User: The target is an ABM domain-containing protein from Aspergillus: MSAEEVNVVAIMYPKPGKHDELSSHLSELTRQVQAHEPDTLIYYAFSIKDGNEIMVVERYRNQEALQIHLLNPYFQDFGKKAKELMERPYDVKVGSGFLSGSASVTRA

The starting binder is a nanobody: QVQLQESGGGLVQPGGSLRLSCAASGFTISDYTMSWVRQAPGKGLEVVSDISGKNGRKYYADSVRGRFTISRDNAKNTLYLQMNSLKPEDTAVYYCAKISYDAFGGAGMYRGPGTQVTVSS

Backbone model:
């Protein structure tokens, strides 16, 4: 059984003039994650300063929570829409838990 | 064109066994984590078991550990789930799934249509 949390960083590359449309679809995806994925612990997106890229930061309770996110129909629907709006496939980096000995800071 | 097709489901009594198969085409299963995922009536998706791409590491949900065995035949590009000591709570539609962080994957390309397993007296 995988008990270790999974961290993910994704970078999306909108086509010229498609940043806002892609952002709109991604914003809807984040609301679906909020509503339906209790084991997705962190899921937020932001635009890269001075660029066109969009970054997504994600954390899952375990690998199985990540797999469920990937298989949900709303994520699949997002993927279809995003395909037409991106100039190239997004970059994804999947990491395990936090670095040994590091602090994790979250302030309310 | 990526396709996944499950087979081997059916009606079985408690304590019985079934072997599920998933034929894959359009990609090489050993390049990806492959999973069996189930959905019981009125419930959400549950990952039952997975097998990691190149290193072949296996995962089992606590509810099936010791009763189910995931395997694959890379030459036939086929994933398997041996299901022993079946219980009524194992009743679900079982899906074979390809795990990929590919933004351009279609909805049906990450799992097949599923096969029904019903465990009942």
């Amino acid at each position: 059984m995988s008990a270790e949390e999974v961290n993910v960083v994704a970078i999306m590359y909108p086509k010229p003039g498609k940043h806002d449309e892609l952002s709109s679809h991604l914003s809807e995806l984040t609301r679906q994650v909020q509503a339906h994925e209790p084991d997705t612990l962190i899921y937020y997106a932001f635009s890269i300063k001075d660029g066109n890229e969009i970054m997504v930061v994600e954390r899952y309770r375990n690998q199985e929570a990540l797999q469920i996110h990937l298989l949900n129909p709303y994520f699949q629907d997002f993927g279809k829409k995003a395909k037409e709006l991106m100039e190239r496939p997004y970059d994804v980096k999947v990491g395990s838990g936090f670095l040994s000995g590091s602090a994790s800071v979250t302030r309310a | 064109q990526v396709q996944l097709q499950e087979s081997g489901g059916g009606l079985v009594q408690p304590g019985g066994s079934l072997r599920l198969s998933c034929a894959a085409s359009g990609f090489t299963i050993s390049d990806y984590t492959m999973s069996w995922v189930r959905q019981a009536p009125g419930k959400g998706l549950e990952v039952v078991s997975d097998i990691s791409g190149k290193n072949g590491r296996k995962y089992y949900a606590d509810s099936v550990r010791g009763r189910f065995t995931i395997s694959r035949d890379n030459a036939k590009n086929t994933l398997y789930l041996q299901m022993n000591s079946l219980k009524p709570e194992d009743t679900a539609v079982y899906y074979c799934a390809k795990i990929s962080y590919d933004a351009f994957g279609g909805a049906g390309m990450y799992r097949g249509p599923g096969t029904q397993v019903t465990v009942s007296s």

How does it sit on the target?

Advisor: It lies mainly against a helix. Numbering sequentially along each chain, binder S35 and D50 hydrogen-bond to target Q67, and binder I99 rests against it. Binder V37 and A97 meet target L71, while binder V47 and Y59 touch target E64, which also has the like charge of binder D50 nearby. The CDR3 loop reaches across target L70 to a loop around Y90. Every structure and effect described here comes from computer prediction, not from measurement.

User: The first step combines I99T, A103S and Y110L. The original residues touch target Q67, Y90 and Q76, respectively. Do these mutations make a better predicted binder?

Advisor: No, a worse one, so the start remains the running best. The variant cannot be placed reliably on the target, and no single mutation can be blamed.

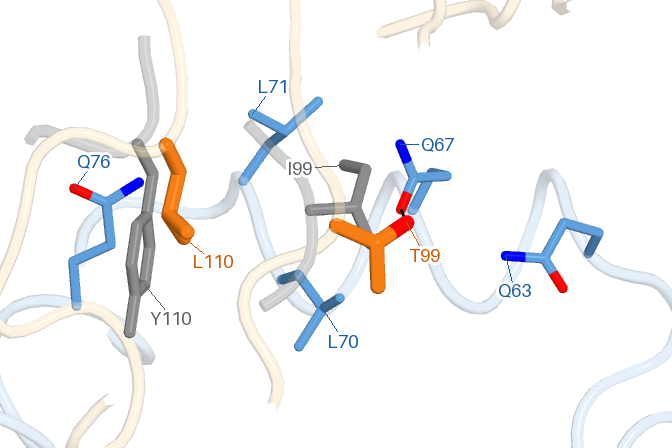
I99T and Y110L are shown with target Q63, Q67, L70, L71 and Q76, with old side chains gray, new ones orange and target residues blue. Each close-up shows one of several predicted models, with close polar atoms joined by dashes; the text goes by what most predictions agree on, which may be fewer bonds.

User: Binder S100 only grazes target L70. Is S100N predicted to help or hurt?

Advisor: It hurts. Again the placement is uncertain, so there are no dependable contacts to explain why.

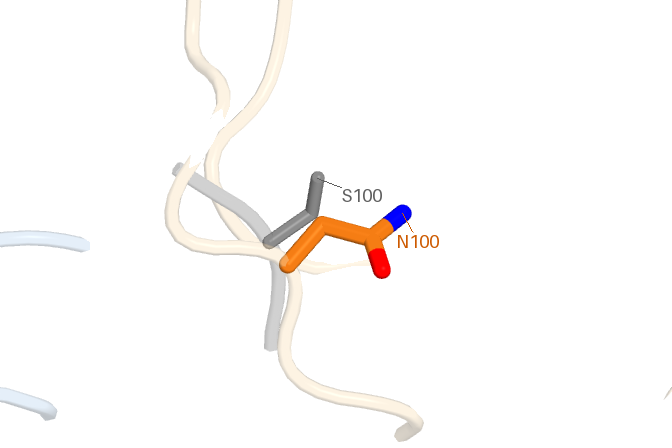
S100N is shown with no target residue near enough to draw.

User: Binder M109, in CDR3, has no consistent target contact. Would M109A be a predicted upgrade for binding?

Advisor: Yes, a large one, and it becomes the running best. A109 nestles against target L70 and L71, and its backbone hydrogen-bonds to target Q76. A small methyl group probably lets the loop settle closer to the helix than methionine allows.

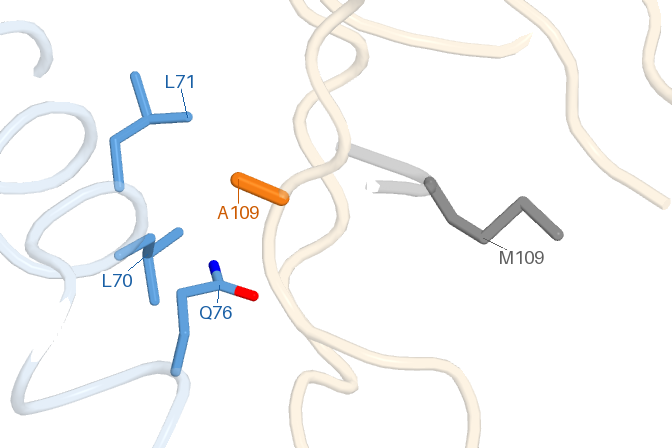
M109A is shown with target L70, L71 and Q76, the old binder overlaid on the new pose.

User: Next come S35L, Y59F and A109V together. The existing residues contact target Q67, E64, and the L70, L71 and Q76 patch, respectively. Is the variant expected to bind more strongly or more weakly than the running best?

Advisor: Much more weakly, by prediction. Binder L35 still touches target Q67, F59 meets target M1 and E64, and V109 retains both leucine contacts, but the hydrogen bonds from positions 35 and 109 vanish. Losing those bonds may be the cost, though the mutations are not separated.

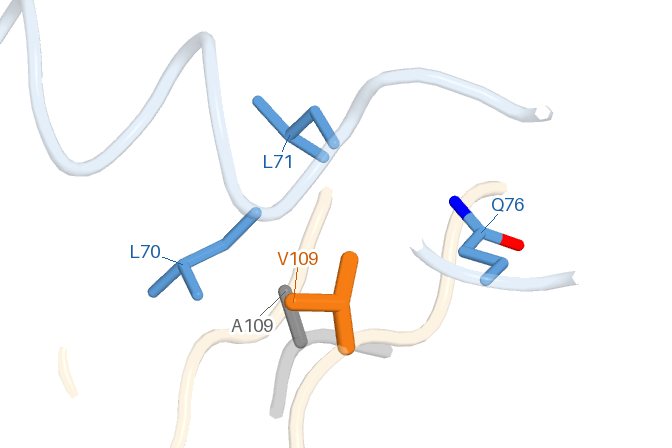
A109V is shown beside target L70, L71 and Q76.

User: Binder A103 now just brushes target Y90. Where does A103P land in the predictions relative to the running best?

Advisor: On par, and it is not kept. Proline sits more snugly against target Y90, but binder A109 loses its bond to target Q76. The two changes may cancel.

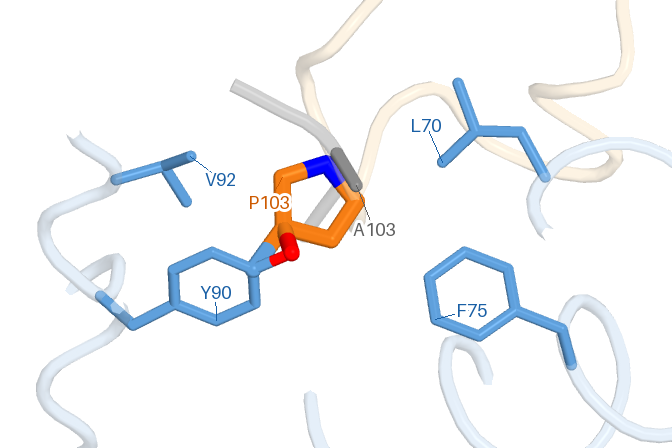
A103P is shown with target L70, F75, Y90 and V92.

User: Consider S52K, in CDR2, where serine makes no lasting target contact. Does it raise, lower or preserve predicted binding?

Advisor: It raises it, and the mutation is carried forward. K52 forms a salt bridge with target E64. Its positive charge may also ease the repulsion between that glutamate and binder D50.

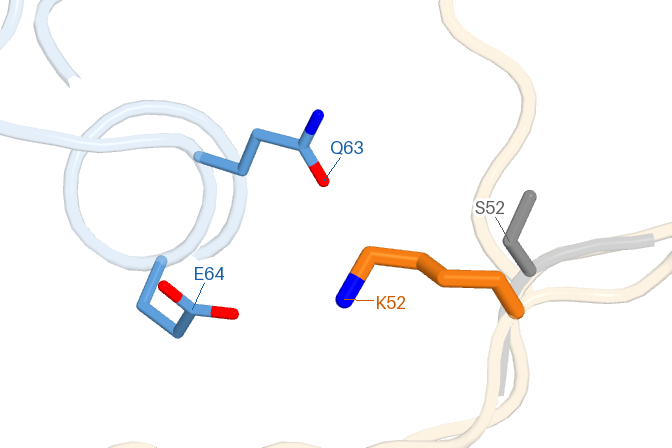
S52K is shown with target Q63 and E64.

User: Binder A109 lies against target L70 and L71, with its backbone bonded to Q76. Does A109Y make a better binder in the predictions?

Advisor: No, a far worse one. Tyrosine touches all three residues and hydrogen-bonds to target Q76, and binder Y101 gains a bond to target Q63, but the backbone bond from position 109 is gone. The ring probably holds the loop away from the helix.

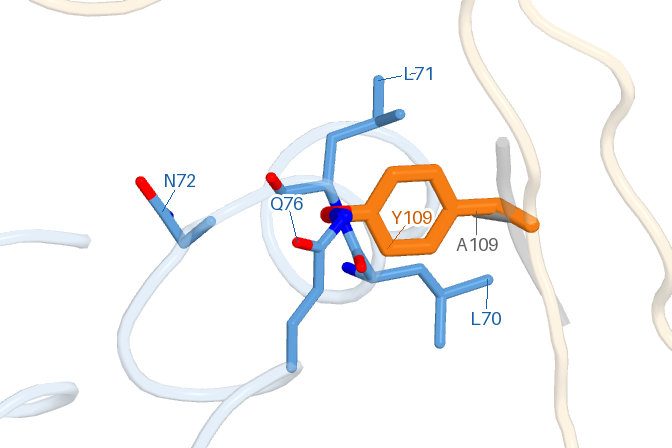
A109Y is shown with target L70, L71, N72 and Q76.

User: Binder K52 pairs with target E64. Does K52Y help or hurt modelled binding?

Advisor: It hurts badly. Tyrosine only skims target Q63 and E64, and binder V47 loses touch with target Q67, although binder Y101 bonds to target Q63. The missing salt bridge is the likely cause.

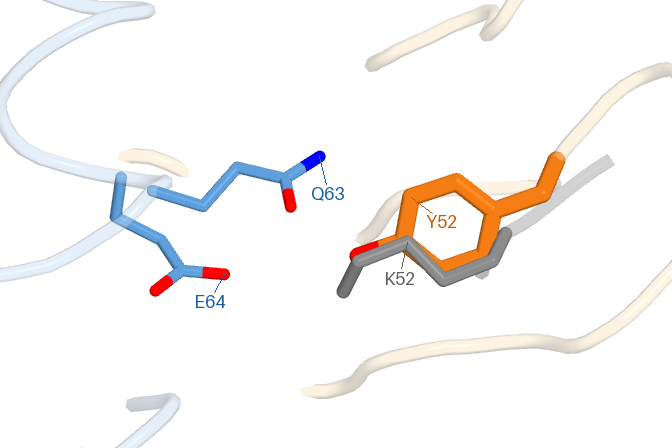
K52Y is shown beside target Q63 and E64.

User: Suppose I99H replaces the isoleucine resting on target Q67 and L71. Would that be an expected upgrade?

Advisor: No, a steep downgrade. Histidine keeps target Q67 but loses L71, and binder V47 parts from target Q67. A flat, polar ring seems a poor substitute for a branched hydrocarbon beside that leucine.

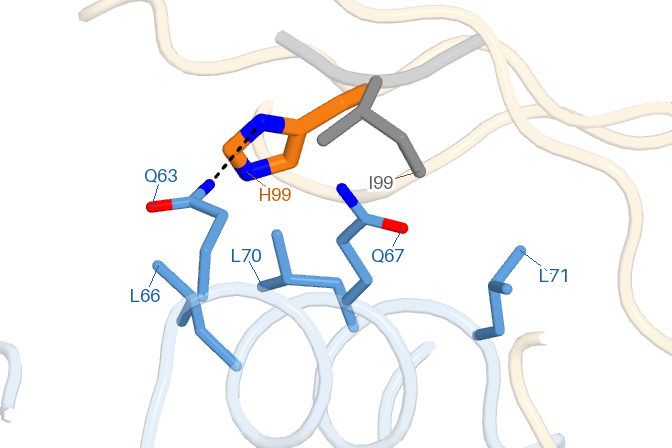
I99H is shown with target Q63, L66, Q67, L70 and L71.

User: Binder R57 has no regular partner on the target. Is R57K predicted to be stronger or weaker than the running best?

Advisor: Neither, about level, so arginine stays. Lysine finds no partner either and keeps the same charge, which probably explains the indifference.

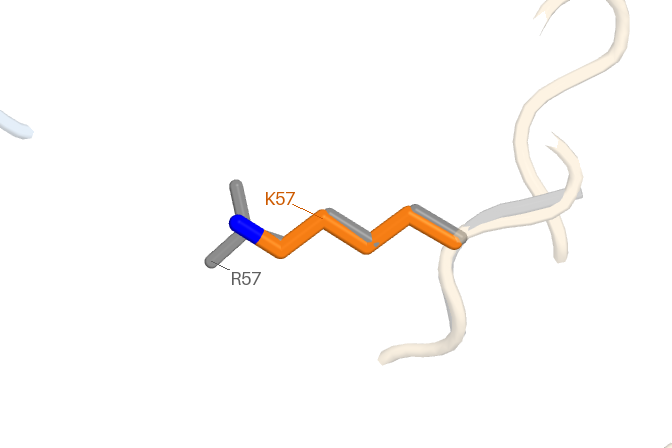
R57K is shown without target residues, as none is close enough.

User: Binder Y59 leans on target E64. Where does the computed Y59K variant land relative to the running best?

Advisor: Below it. K59 hardly reaches target E64, and binder K52 loses its salt bridge. New contacts from binder L45 to target N72 and binder Y101 to target Q63 do not compensate. The tyrosine may help position the glutamate for its existing partner.

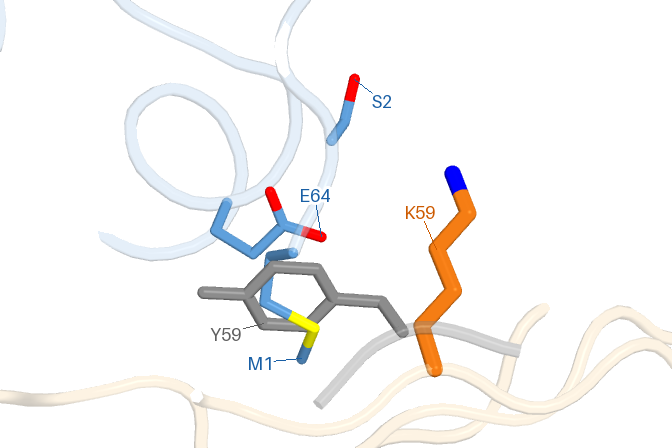
Y59K is shown with target M1, S2 and E64.

User: Consider K52L, replacing the lysine paired with target E64. Does it raise, lower or preserve predicted binding?

Advisor: It lowers it sharply. Leucine makes no stable target contact, and the changes elsewhere match those with K52Y. Two uncharged replacements now suggest that lysine's advantage over serine comes from charge more than bulk.

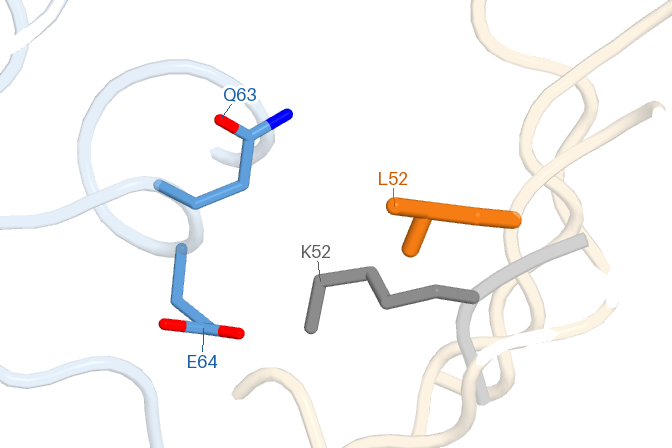
K52L is shown near target Q63 and E64.

User: Binder S100 is still at the fringe of target L70. Does S100I make a better predicted binder?

Advisor: No, a worse one. Isoleucine makes the same faint contact, so the contacts do not explain it. Since asparagine also fares worse, the loop may need a small residue here.

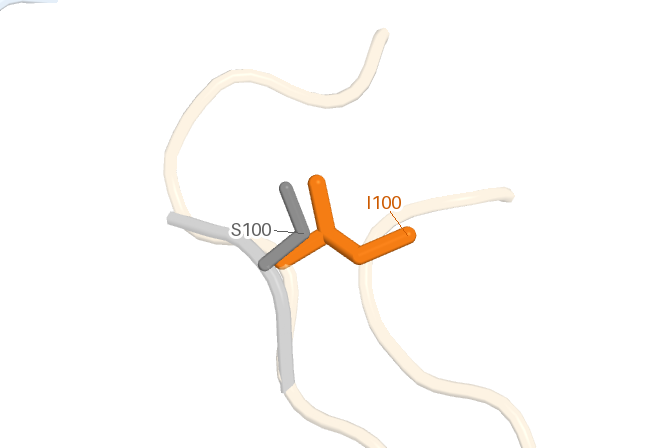
S100I is shown with no target residue within drawing range.

User: This step combines Y59H, F104W and G105V. Binder Y59 touches target E64, F104 rests on target K83, M86 and Y90, and G105 skims target F75, Q76, G79 and Y90. Is the set predicted to help or hurt?

Advisor: It hurts. W104 covers target K83, M86, R88 and P89, and V105 presses against target F75, F78, G79 and Y90. However, H59 only brushes target M1, S2 and E64, and binder K52 loses its salt bridge. That loss may outweigh the added packing, though no mutation is isolated.

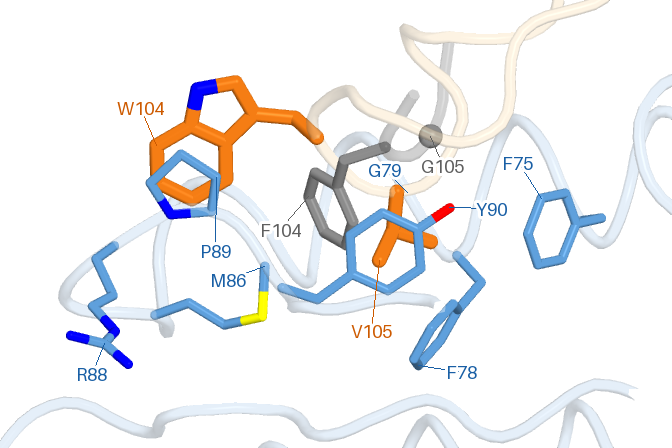
F104W and G105V are shown with target F75, F78, G79, M86, R88, P89 and Y90.

User: Binder Y101 lies on target L66 and L70. Would swapping in Y101R be a predicted upgrade?

Advisor: No, more of a wash, and it is not kept. Arginine forms a salt bridge with target E58, touches L70 and V92, and hydrogen-bonds to Y90. Binder F104 gains target R88, while binder A109 loses target L71. That loss, or the cost of partly burying a charge, may offset the gains.

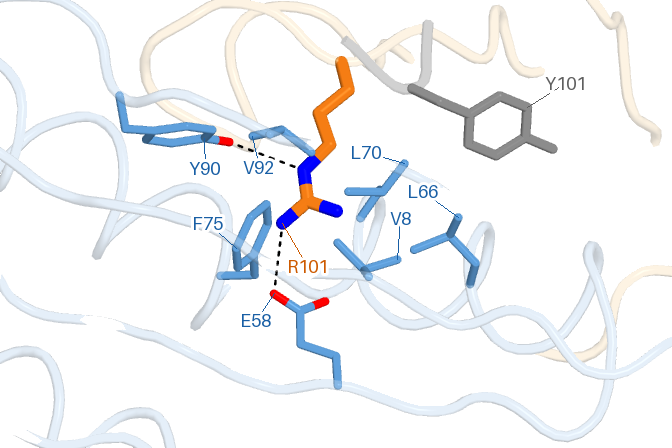
Y101R is shown with target V8, E58, L66, L70, F75, Y90 and V92.

User: Now take Y101I, A103P and F104K. Binder Y101 contacts target L66 and L70, A103 grazes target Y90, and F104 meets target K83, M86 and Y90. Is the variant stronger or weaker than the running best in the predictions?

Advisor: It is predicted to be stronger, and all three mutations are carried forward. I101 touches target V94, and P103 makes a backbone-to-backbone hydrogen bond with target V92, on the same strand. Binder G106 and A107 gain backbone bonds to target Y90, and A107 also meets target L70. K104 only skims target P89, Y90 and D91, and binder L45 loses target I68.

CDR3 appears to rearrange, trading aromatic packing for backbone pairing. A103P alone is neutral in an earlier design, so the credit stays with the combination.

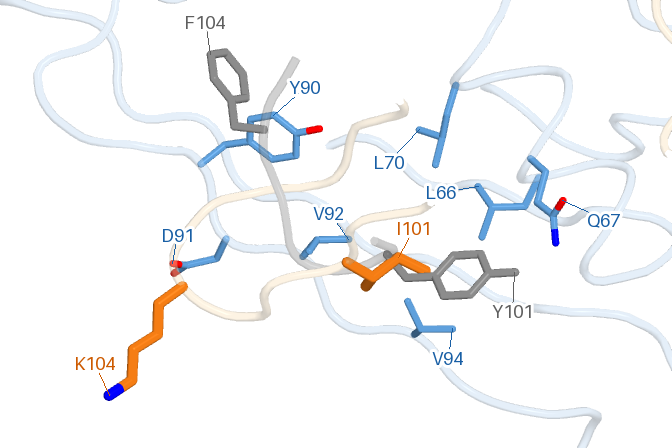
Y101I and F104K are shown with target L66, Q67, L70, Y90, D91, V92 and V94.

User: Binder S35 and D50 hydrogen-bond to target Q67, and binder A107 contacts target L70 and Y90. Where is a variant with S35G, D50S and A107Y predicted to land?

Advisor: Below the running best. Y107 spreads over target L70, V92 and V94 but loses the backbone bond to Y90. Both bonds to target Q67 disappear, as does the salt bridge from binder K52. Together, these losses probably outweigh any relief from removing a negative charge near target E64.

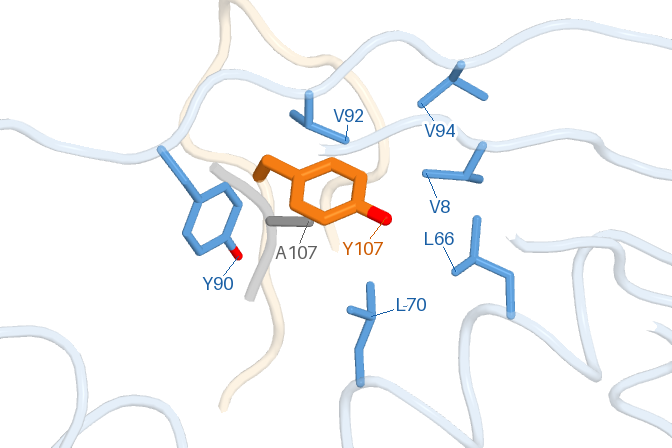
A107Y is shown with target V8, L66, L70, Y90, V92 and V94.

User: Consider I99L, where the isoleucine currently rests against target Q67. Does it raise, lower or preserve computed binding?

Advisor: It lowers it. Leucine contacts target Q63 instead, binder V47 and D50 lose their hold on target Q67, and binder P103 loses its bond to target V92. Despite some new packing elsewhere, moving one side-chain branch seems to unsettle both the helix and strand contacts.

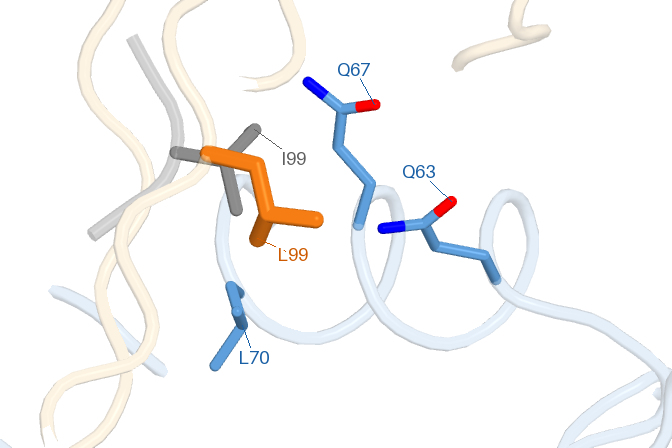
I99L is shown with target Q63, Q67 and L70.

User: Which design is best overall?

Advisor: The one carrying S52K, Y101I, A103P, F104K and M109A. It is predicted to bind far better than the start, with a confidently modelled interface.

Its sequence is: QVQLQESGGGLVQPGGSLRLSCAASGFTISDYTMSWVRQAPGKGLEVVSDIKGKNGRKYYADSVRGRFTISRDNAKNTLYLQMNSLKPEDTAVYYCAKISIDPKGGAGAYRGPGTQVTVSS

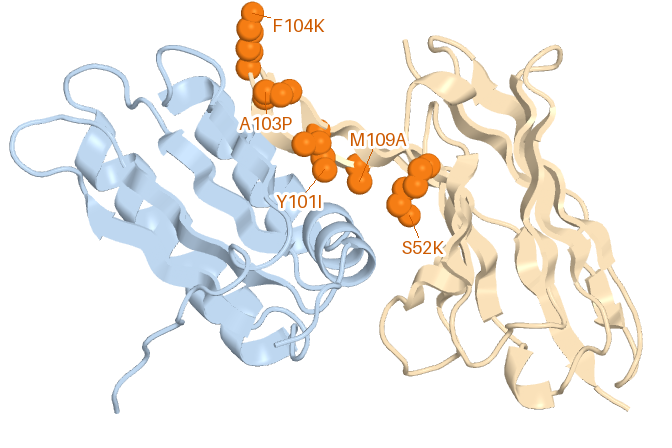
The whole final complex is shown with the target pale blue, the binder pale orange and the side chains that differ from the start as orange spheres.

User: What does this target want from a binder?

Advisor: On the helix, the predictions favor lysine at binder position 52 opposite target E64, with binder Y59 alongside. Around target Q67, they favor hydrogen-bonding side chains at binder positions 35 and 50, although those are only changed in combinations, and isoleucine at 99. Target L71 takes hydrophobic packing from binder V37, L45 and A97. A small alanine at binder position 109 fits against target L70 and L71 while its backbone reaches Q76.

Along target Y90 to V94, the predictions favor backbone hydrogen bonds from CDR3, obtained with binder I101, P103 and K104 as a set. In the binder, they argue against bulk at 109, uncharged residues at 52, larger residues at 100, and even a swap as mild as leucine at 99. Extra contacts tend not to pay when they displace the salt bridge or existing hydrogen bonds.